# Reading a nanobody interface with a DUF503 protein

The target is a bacterial protein containing DUF503, possibly just one domain of it.

Target sequence: MGMVIGFGTISLRLPENNTLKGKRKIIKSILGKMKNTFNVSAAEVDYNDVHRKAEIGFSMVGNETGHINSKMDKLINMVDDSGIAELIDTQIEIMHC

Starting nanobody, numbered sequentially along the chain: QVQLVESGGGLVQAGGSLRLSCAASGFTSRIYAMGWYRQAPGKEREFVAAIITIGDATYYADSVKGRFTISRDNAKNTVYLQMNSLKPEDTAVYYCAVAARKRGPGAEFEWYWGQGTQVTVSS

Co-folded model of the target and the binder:
């Protein structure tokens, strides 16, 4: 009974980026770090053809709400601390199982 | 406007199978999660399965793992629950649930629920 699902979105601006090719490289790097560090499912979910914006979606599972909230906070902080992307919004949802 | 239409419920003998469908229509918001919950008489509603549209990650309650499979059709905003090896304890009203969010900063997730479809498993 101790399953909690966390999912959400991270909205980004890429103020220094001028091309879609450059954006895709940046987003691929961010997604890789998310997946490797936090064992999450993650993908770009909006603004795919807009070179200075991205929206990244993610999901994860855990045993307790507190652990999932902490893990999501650390994931968001890692993305915010990247230095190549500006975080403009986060939205988080929790499913209690 | 926004509609969730469940189908596929019914009466089946133990060991049998059913496939539930939930068609989502009228959404102007992006759908981020689709899932199934169930409620037996006198019990609280409980989680069954979910699919997160981001990467199609799937999650299952322990009681249904290996027997139930959640899937979806991207093009139709439809989620399915294939229920195999059904047991009398699976008897419940099954509800489709969808989490959606409008585009733009600050928009929160909103949850939508279907009316439910009865599944009855006889011994």
């Amino acid at each position: 009974m101790g399953m909690v699902i966390g999912f959400g979105t991270i909205s980004l601006r890429l103020p220094e980026n001028n091309t879609l090719k450059g954006k895709r490289k940046i987003i691929k790097s961010i997604l890789g770090k998310m997946k490797n560090t936090f064992n999450v499912s993650a993908a770009e979910v909006d603004y795919n053809d807009v070179h200075r914006k991205a929206e990244i979606g993610f999901s994860m599972v855990g045993n307790e709400t507190g652990h999932i909230n902490s893990k999501m906070d650390k994931l968001i902080n890692m993305v915010d601390d990247s230095g190549i992307a500006e975080l403009i919004d986060t939205q988080i949802e929790i499913m209690h199982c | 406007q926004v509609q969730l239409v469940e189908s596929g419920g019914g009466l089946v003998q133990a060991g049998g199978s059913l496939r539930l469908s939930c068609a989502a229509s009228g959404f102007t918001s992006r759908i981020y999660a689709m899932g199934w919950y169930r409620q037996a008489p006198g019990k609280e509603r409980e989680f069954v399965a979910a699919i997160i549209t981001i990467g199609d990650a799937t999650y299952y309650a322990d009681s249904v793992k290996g027997r139930f499979t959640i899937s979806r059709d991207n093009a139709k905003n439809t989620v399915y629950l294939q229920m195999n090896s059904l047991k009398p304890e699976d008897t419940a009203v099954y509800y489709c649930a969808v989490a959606a969010r409008k585009r733009g900063p600050g928009a929160e997730f909103e949850w939508y629920w279907g009316q439910g479809t009865q599944v009855t498993v006889s011994s």

All structures and effects on binding described here are computed predictions, not laboratory measurements.

## The CDR3 loop

The first mutant has tryptophan in place of Arg103 and threonine in place of Glu108, both in the nanobody's CDR3. It is predicted to bind far worse than the parent, meaning the best design so far. Arg103 forms a salt bridge with the target's Asp46 and lies against its Tyr47, whereas tryptophan finds no lasting partner. Position 108 only grazes the target's Gln91 either way. The loop also loses its hold on the target's Asp89, though neither replacement can be blamed alone.

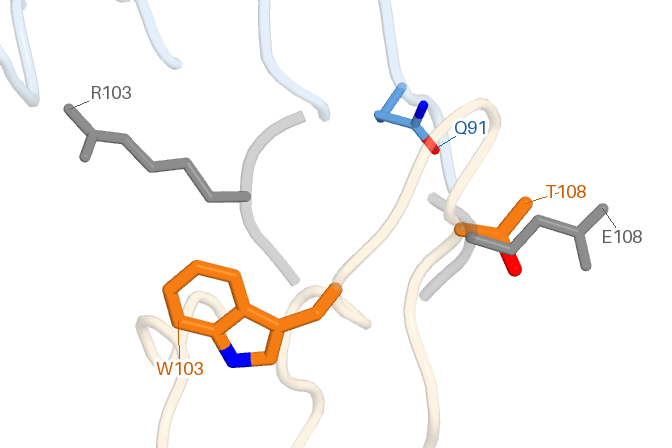
Trp103 and Thr108 with target Gln91, the old binder laid onto the new pose; old side chains are gray, new ones orange and target residues blue. The close-ups each come from a single predicted structure, whose polar contacts are dashed; only those that persist from model to model count as bonds in the text.

Glycine in place of Ala107 comes out behind in the prediction. Both residues merely brush the target's Gln91, but elsewhere in CDR3, Arg103 leaves the target's Asp46 and Tyr47, and Pro105 leaves its Asp89. Glycine allows more backbone conformations, so it may loosen the loop that presents these residues.

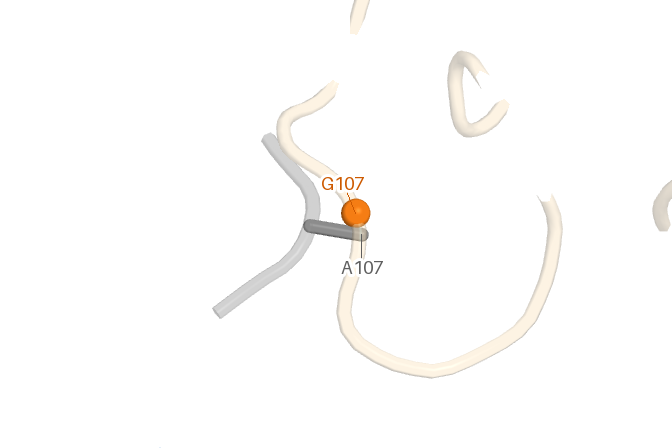
Glycine in place of Ala107, with no target residue close enough to draw.

## CDR2 and the target's strands

With lysine in place of Ile52 and arginine in place of Tyr59, both in CDR2, predicted binding is greatly reduced. In the parent, Ile52 rests on the target's Phe7 and Ser59, while Tyr59 covers its Ile5 and Val61 and hydrogen-bonds to that serine. The mutant cannot be placed reliably, so its contacts are unknown. Burying positive charges against this largely nonpolar surface is a plausible cost.

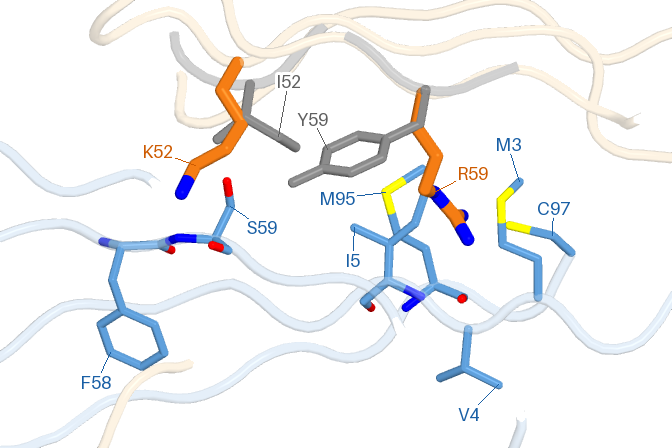
Lys52 and Arg59 laid onto the earlier design's pose, near target Met3, Ile5, Ser59, Met95 and Cys97.

Valine in place of Tyr59, together with isoleucine in place of Arg103, leaves predicted binding about unchanged. Valine gives up the tyrosine's hydrogen bond but finds nonpolar company in the target's Met3, Ile5 and Cys97. Isoleucine makes no persistent contact. The salt bridge to the target's Asp46 thus appears dispensable here, so its loss may not explain the first mutant's decline.

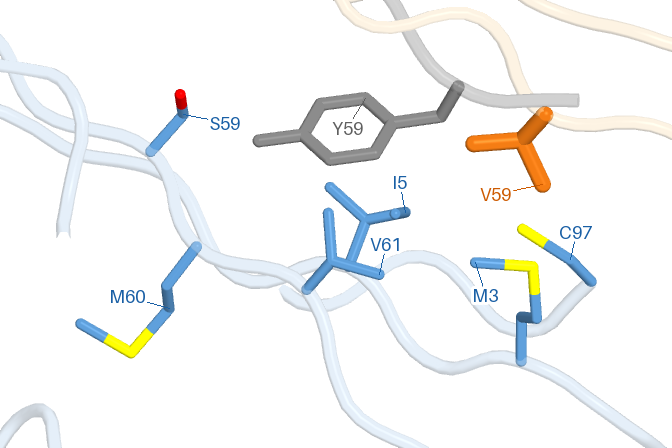
Valine in place of Tyr59, near target Met3, Ile5, Ser59, Val61 and Cys97.

## CDR1 and CDR3 along the strands

Phenylalanine in place of Ser29, in CDR1, gives a poorer predicted binder. Neither residue holds on to the target, yet the nanobody shifts. Its Arg30 loses a hydrogen bond to the backbone of the target's Val45, and its Tyr32 moves from the target's Thr9 and Glu55 to Gln91. A bulky residue outside the interface can apparently disturb neighbors within it.

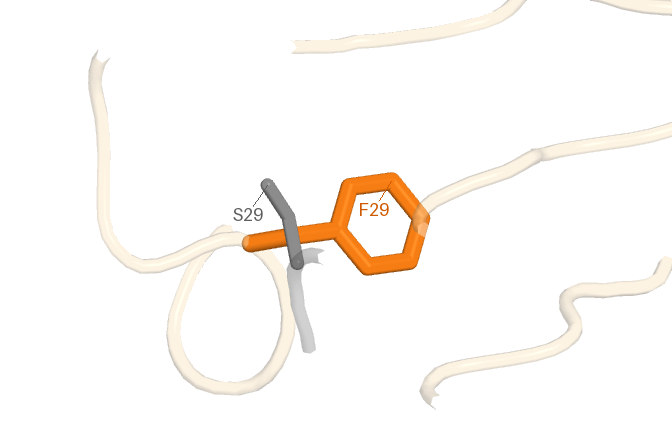
Phenylalanine in place of Ser29, with no target residue close enough to draw.

Histidine in place of Gly106, in CDR3, finishes level with the parent in the prediction. The backbone hydrogen bond to the target's Asp89 survives, and the new side chain adds hydrogen bonding and close contact with the same aspartate. These bring no evident gain, perhaps because water already satisfies such polar groups.

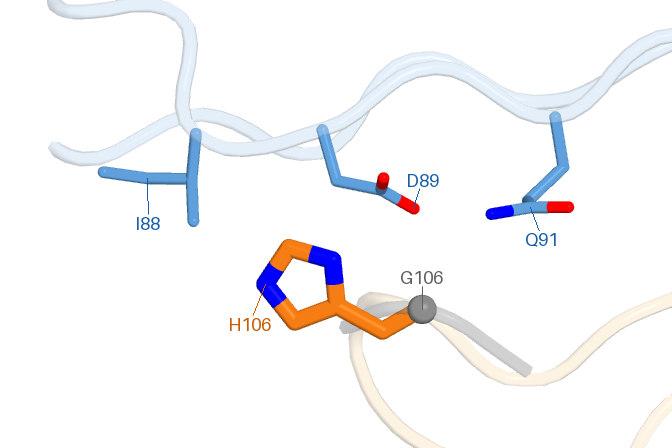
Histidine in place of Gly106, near target Ile88, Asp89 and Gln91.

Methionine in place of Tyr32, in CDR1, is predicted to destabilize the complex. Tyrosine lies on the target's Thr9 and hydrogen-bonds to its Glu55. Methionine keeps Thr9 and reaches the target's Phe7, but offers neither ring nor hydroxyl. The nanobody's Ile52 also leaves Phe7, and its Arg103 disengages. Tyrosine may suit this partly polar spot by combining a flat surface with hydrogen bonding.

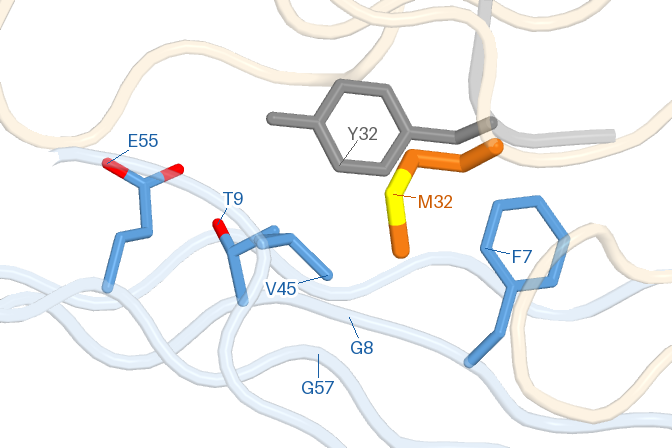
Methionine in place of Tyr32, near target Phe7, Thr9, Val45 and Glu55.

The next mutant carries tryptophan in place of Ala99 and histidine in place of Glu108, both in CDR3, and falls far behind in the prediction. Alanine touches the target's Phe7, while tryptophan spreads onto its Gly8, Gln91 and Glu93 as well. Histidine remains peripheral, like the glutamate. Meanwhile the nanobody's Arg101, Arg103 and Pro105 each lose contact area, suggesting that the large ring crowds the loop, although histidine could contribute.

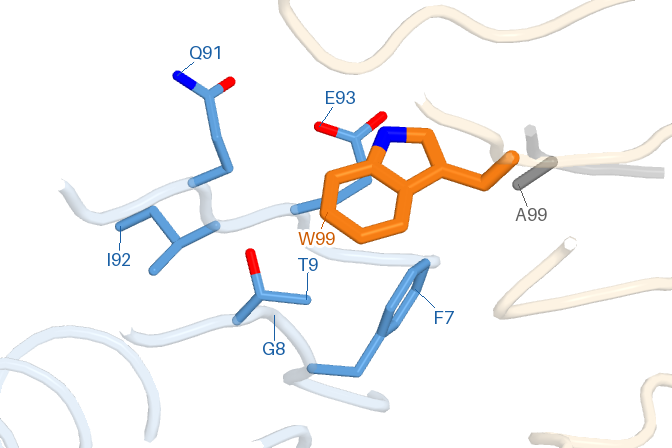
Tryptophan in place of Ala99, near target Phe7, Gly8, Gln91 and Glu93.

## Around the target's Ser41 and Phe7

Serine in place of Ala57, in CDR2, is predicted to bind better and becomes the parent. Alanine skims the target's Ser41 and Ser59, and serine skims only Ser41, so direct contacts do not explain the gain. The loop may settle more favorably, since its Ile52 now reaches the target's Ile5 and its Ile54 reaches Ser41. The hydrogen bond from the nanobody's Tyr32 to the target's Glu55 disappears, so that particular bond seems unnecessary.

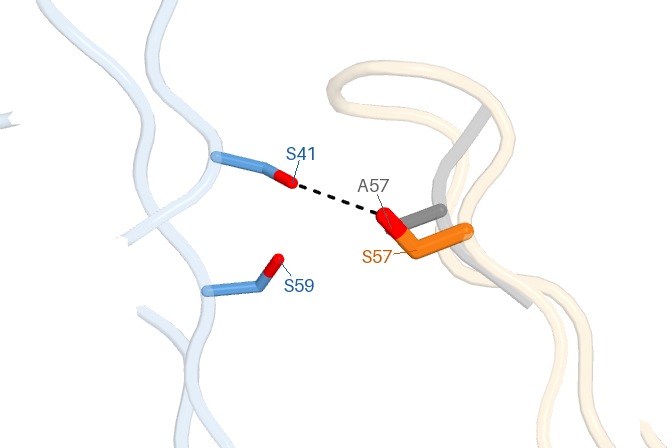
Serine in place of Ala57, near target Ser41 and Ser59.

With tyrosine in place of Arg30 in CDR1 and valine in place of Ala99 in CDR3, predicted binding is improved, and both are carried forward. The partners stay the same: position 30 meets the target's Val45 and position 99 its Phe7. An aromatic ring may cover valine better than arginine does, and a modestly larger hydrophobe may fit Phe7 more snugly, but the credit cannot be divided. The nanobody's Ile54 also gains a backbone hydrogen bond to the target's Ser59.

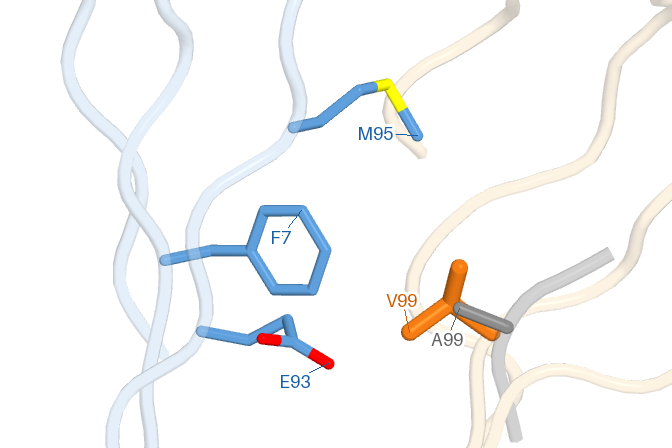
Valine in place of Ala99, near target Phe7, Glu93 and Met95.

Asparagine in place of Val99, combined with valine in place of Phe109, makes a much poorer predicted binder. Asparagine still touches the target's Phe7, but brings a polar amide to that ring. Phe109, also in CDR3, spans the target's Phe7 to Thr9 and Gln91 to Glu93, whereas valine reaches only Gln91. Losing this bridge between strands probably matters, and the nanobody's Gly106 also loses its backbone hydrogen bond to the target's Asp89.

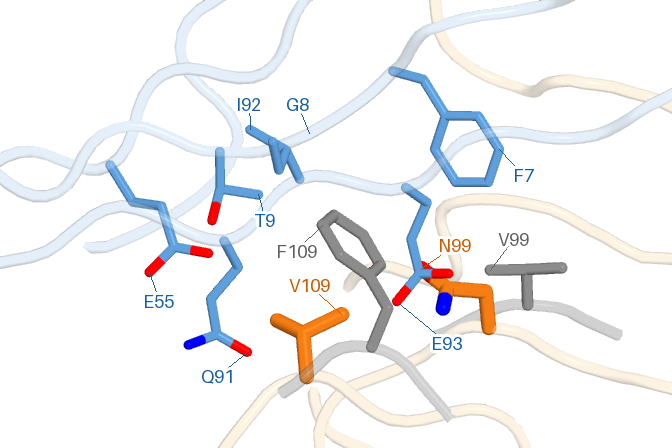
Val109 and Asn99 replacing Phe109 and Val99, near target Phe7, Thr9, Gln91 and Glu93.

## The Ile88 and Asp89 edge and the neighboring strands

Proline in place of Lys102 and leucine in place of Pro105, both in CDR3, come out ahead in the prediction, and this mutant becomes the parent. Position 102 has no regular partner before or after. At 105, leucine lies against the target's Ile88 and Asp89, which proline hardly reaches, and the neighboring Gly106 gains a backbone hydrogen bond to the target's Gln91. Better coverage, a loop stiffened by the new proline, or both could be responsible.

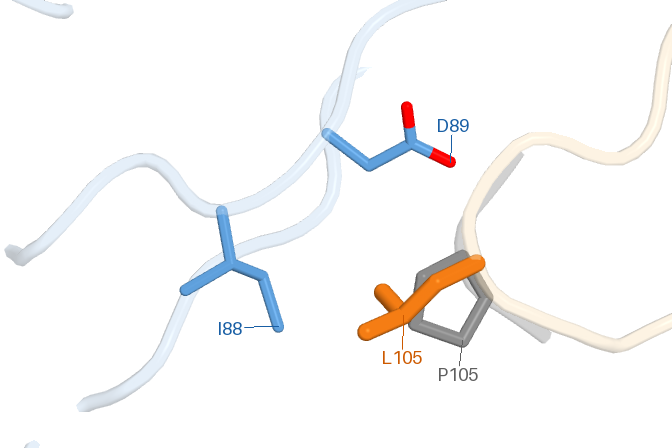
Leucine in place of Pro105, near target Ile88 and Asp89.

A mutant with tryptophan in place of Tyr30 and methionine in place of Phe109 is predicted to bind worse. Tryptophan meets the target's Val45 just as tyrosine does. Methionine keeps the target's Phe7, Gly8 and Glu93 but lets go of its Gln91 and Ile92, and the nanobody's Gly106 loses its bond to Gln91. This again suggests that a broad ring suits position 109, though that replacement is not isolated.

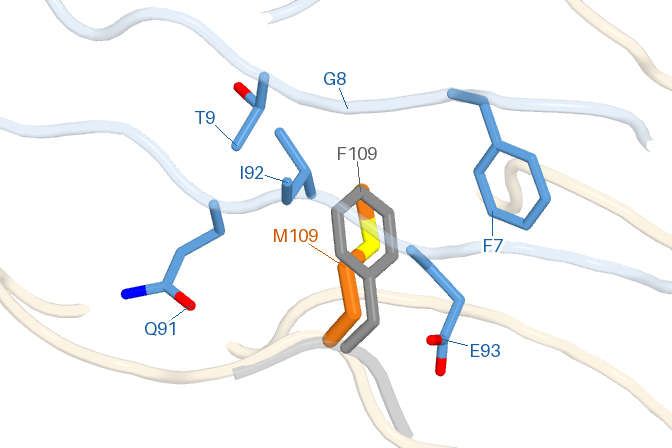
Methionine in place of Phe109, near target Phe7, Gly8, Gln91, Ile92 and Glu93.

Tryptophan in place of Tyr32, along with serine in place of Tyr59, reduces predicted binding. Tyr32 now lies on the target's Phe7 and Gly57 and hydrogen-bonds to its Thr9. Tryptophan covers more surface but loses the bond. At the nanobody's position 59, serine scarcely reaches the target's Met3 and Ile5, which tyrosine covers. Either the missing bond or the uncovered nonpolar patch could explain the decline.

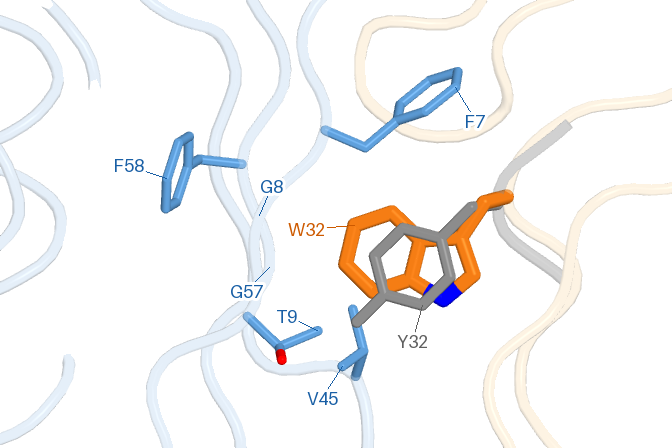
Tryptophan in place of Tyr32, near target Phe7, Gly8, Thr9 and Gly57.

Valine in place of Leu105 is about as good a predicted binder as the parent, which is retained. The shorter side chain stays against the target's Asp89 but no longer reaches its Ile88. Contact with that isoleucine therefore seems optional, and is unlikely to explain the earlier gain by itself.

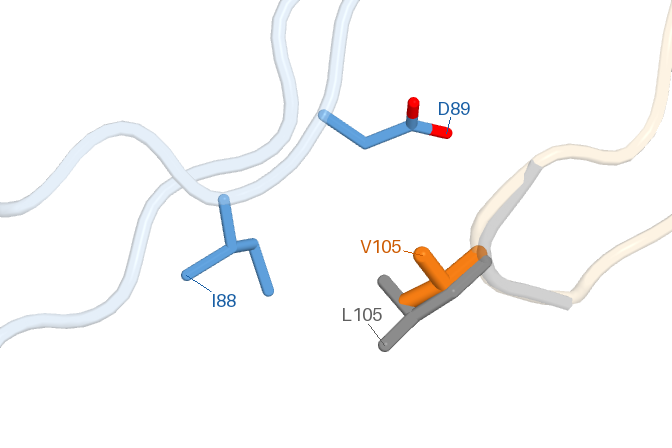
Valine in place of Leu105, near target Ile88 and Asp89.

With asparagine in place of Gly106, predicted binding is essentially unchanged. Both residues hydrogen-bond through their backbone to the target's Asp89 and Gln91. As with histidine, the position seems to work through its main chain, leaving some freedom in the side chain.

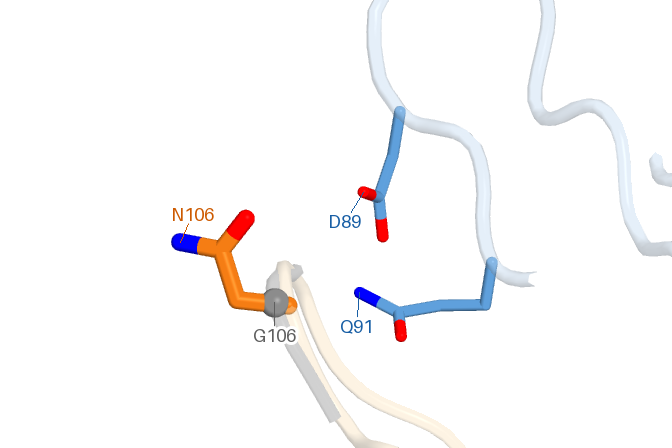
Asparagine in place of Gly106, near target Asp89 and Gln91.

Arginine in place of Tyr30, paired with methionine in place of Leu105, is predicted to destabilize the complex. Arginine hydrogen-bonds to the backbone of the target's Val45, but the nanobody's Tyr32 and Ile54 lose their bonds to the target's Thr9 and Ser59. Methionine keeps only the target's Asp89. Since valine does likewise without penalty, arginine is the likelier cause, though methionine is not tested alone.

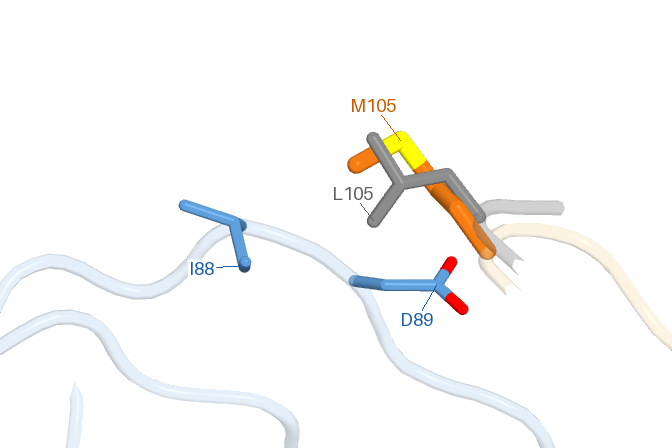
Methionine in place of Leu105, near target Ile88 and Asp89.

Proline in place of Tyr59 and phenylalanine in place of Leu105 together make little difference to predicted binding, so the parent stays. Proline keeps the target's Met3 and trades its Ile5 for Cys97, while the framework's Phe47 gains contact with the target's Met95. Phenylalanine touches only the target's Asp89. Both positions seem to accept nonpolar side chains of quite different shapes.

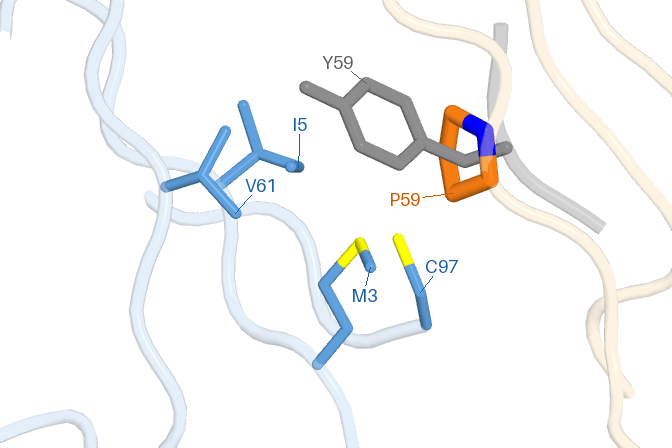
Proline in place of Tyr59, near target Met3, Ile5, Val61 and Cys97.

## The target's Val45 and its acidic neighbors

Valine in place of Ile54 in CDR2, with glutamate in place of Arg101 in CDR3, is predicted to bind far worse. Valine keeps the target's Ser41, Ala42, Gly57 and Phe58, but loses its Val45 and the backbone bond to its Ser59. Arg101 forms salt bridges with the target's Glu55 and Asp89, whereas glutamate puts negative charge near its Asp46 and Glu55. Turning attraction into repulsion is probably the larger cost, although the two replacements are not separated.

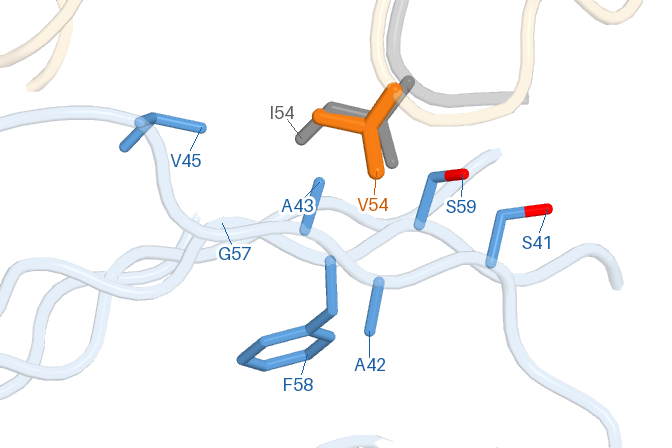
Valine in place of Ile54, near target Ser41, Ala42, Val45, Gly57, Phe58 and Ser59.

## The whole interface

The best design overall has tyrosine in place of Arg30, serine in place of Ala57, valine in place of Ala99, proline in place of Lys102 and leucine in place of Pro105. It is predicted to bind far better than the starting nanobody, with a confidently modelled interface.

Final sequence: QVQLVESGGGLVQAGGSLRLSCAASGFTSYIYAMGWYRQAPGKEREFVAAIITIGDSTYYADSVKGRFTISRDNAKNTVYLQMNSLKPEDTAVYYCAVVARPRGLGAEFEWYWGQGTQVTVSS

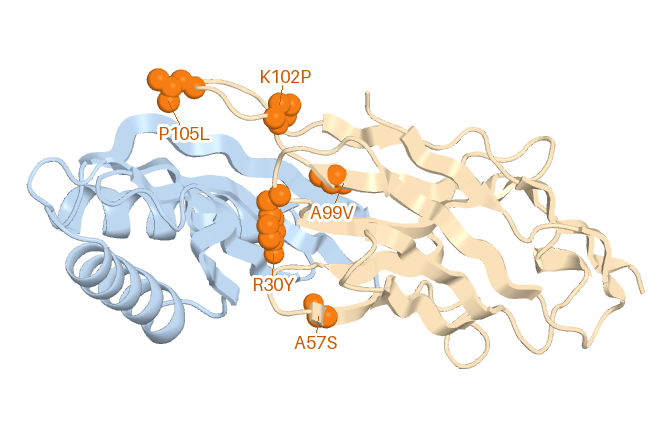
The final complex, with the target pale blue, the binder pale orange and side chains that differ from the start as orange spheres.

The predictions favor a binder that covers the target's strands with well-fitted nonpolar side chains. Around the target's Phe7, that means a small hydrophobe such as Val99 and a broad ring at 109 reaching across to the target's Gln91 through Glu93. The nanobody's Ile52 and Ile54 cover the target's Ile5, Met95 and the surface around Ser41 and Gly57. Its Phe47, Ala50 and Trp111, never varied, complete the contact near the target's Glu93, Met95 and Cys97. Tyrosine is favored at 30, against the target's Val45, and at 32, where it can hydrogen-bond to the target's Thr9.

At the acidic edge, the predictions favor a positive Arg101 between the target's Glu55 and Asp89, with the backbone of position 106 free to bond to Asp89 and Gln91. The nanobody's positions 59 and 105 accept several nonpolar shapes. Ser57 is favored and Pro102 may help, both apparently indirectly.

The predictions argue against phenylalanine at 29, methionine at 32 and glycine at 107. Paired replacements give less certain warnings against negative charge at 101, positive charge at 52 and 59, a bulky or polar residue at 99, and loss of the ring at 109.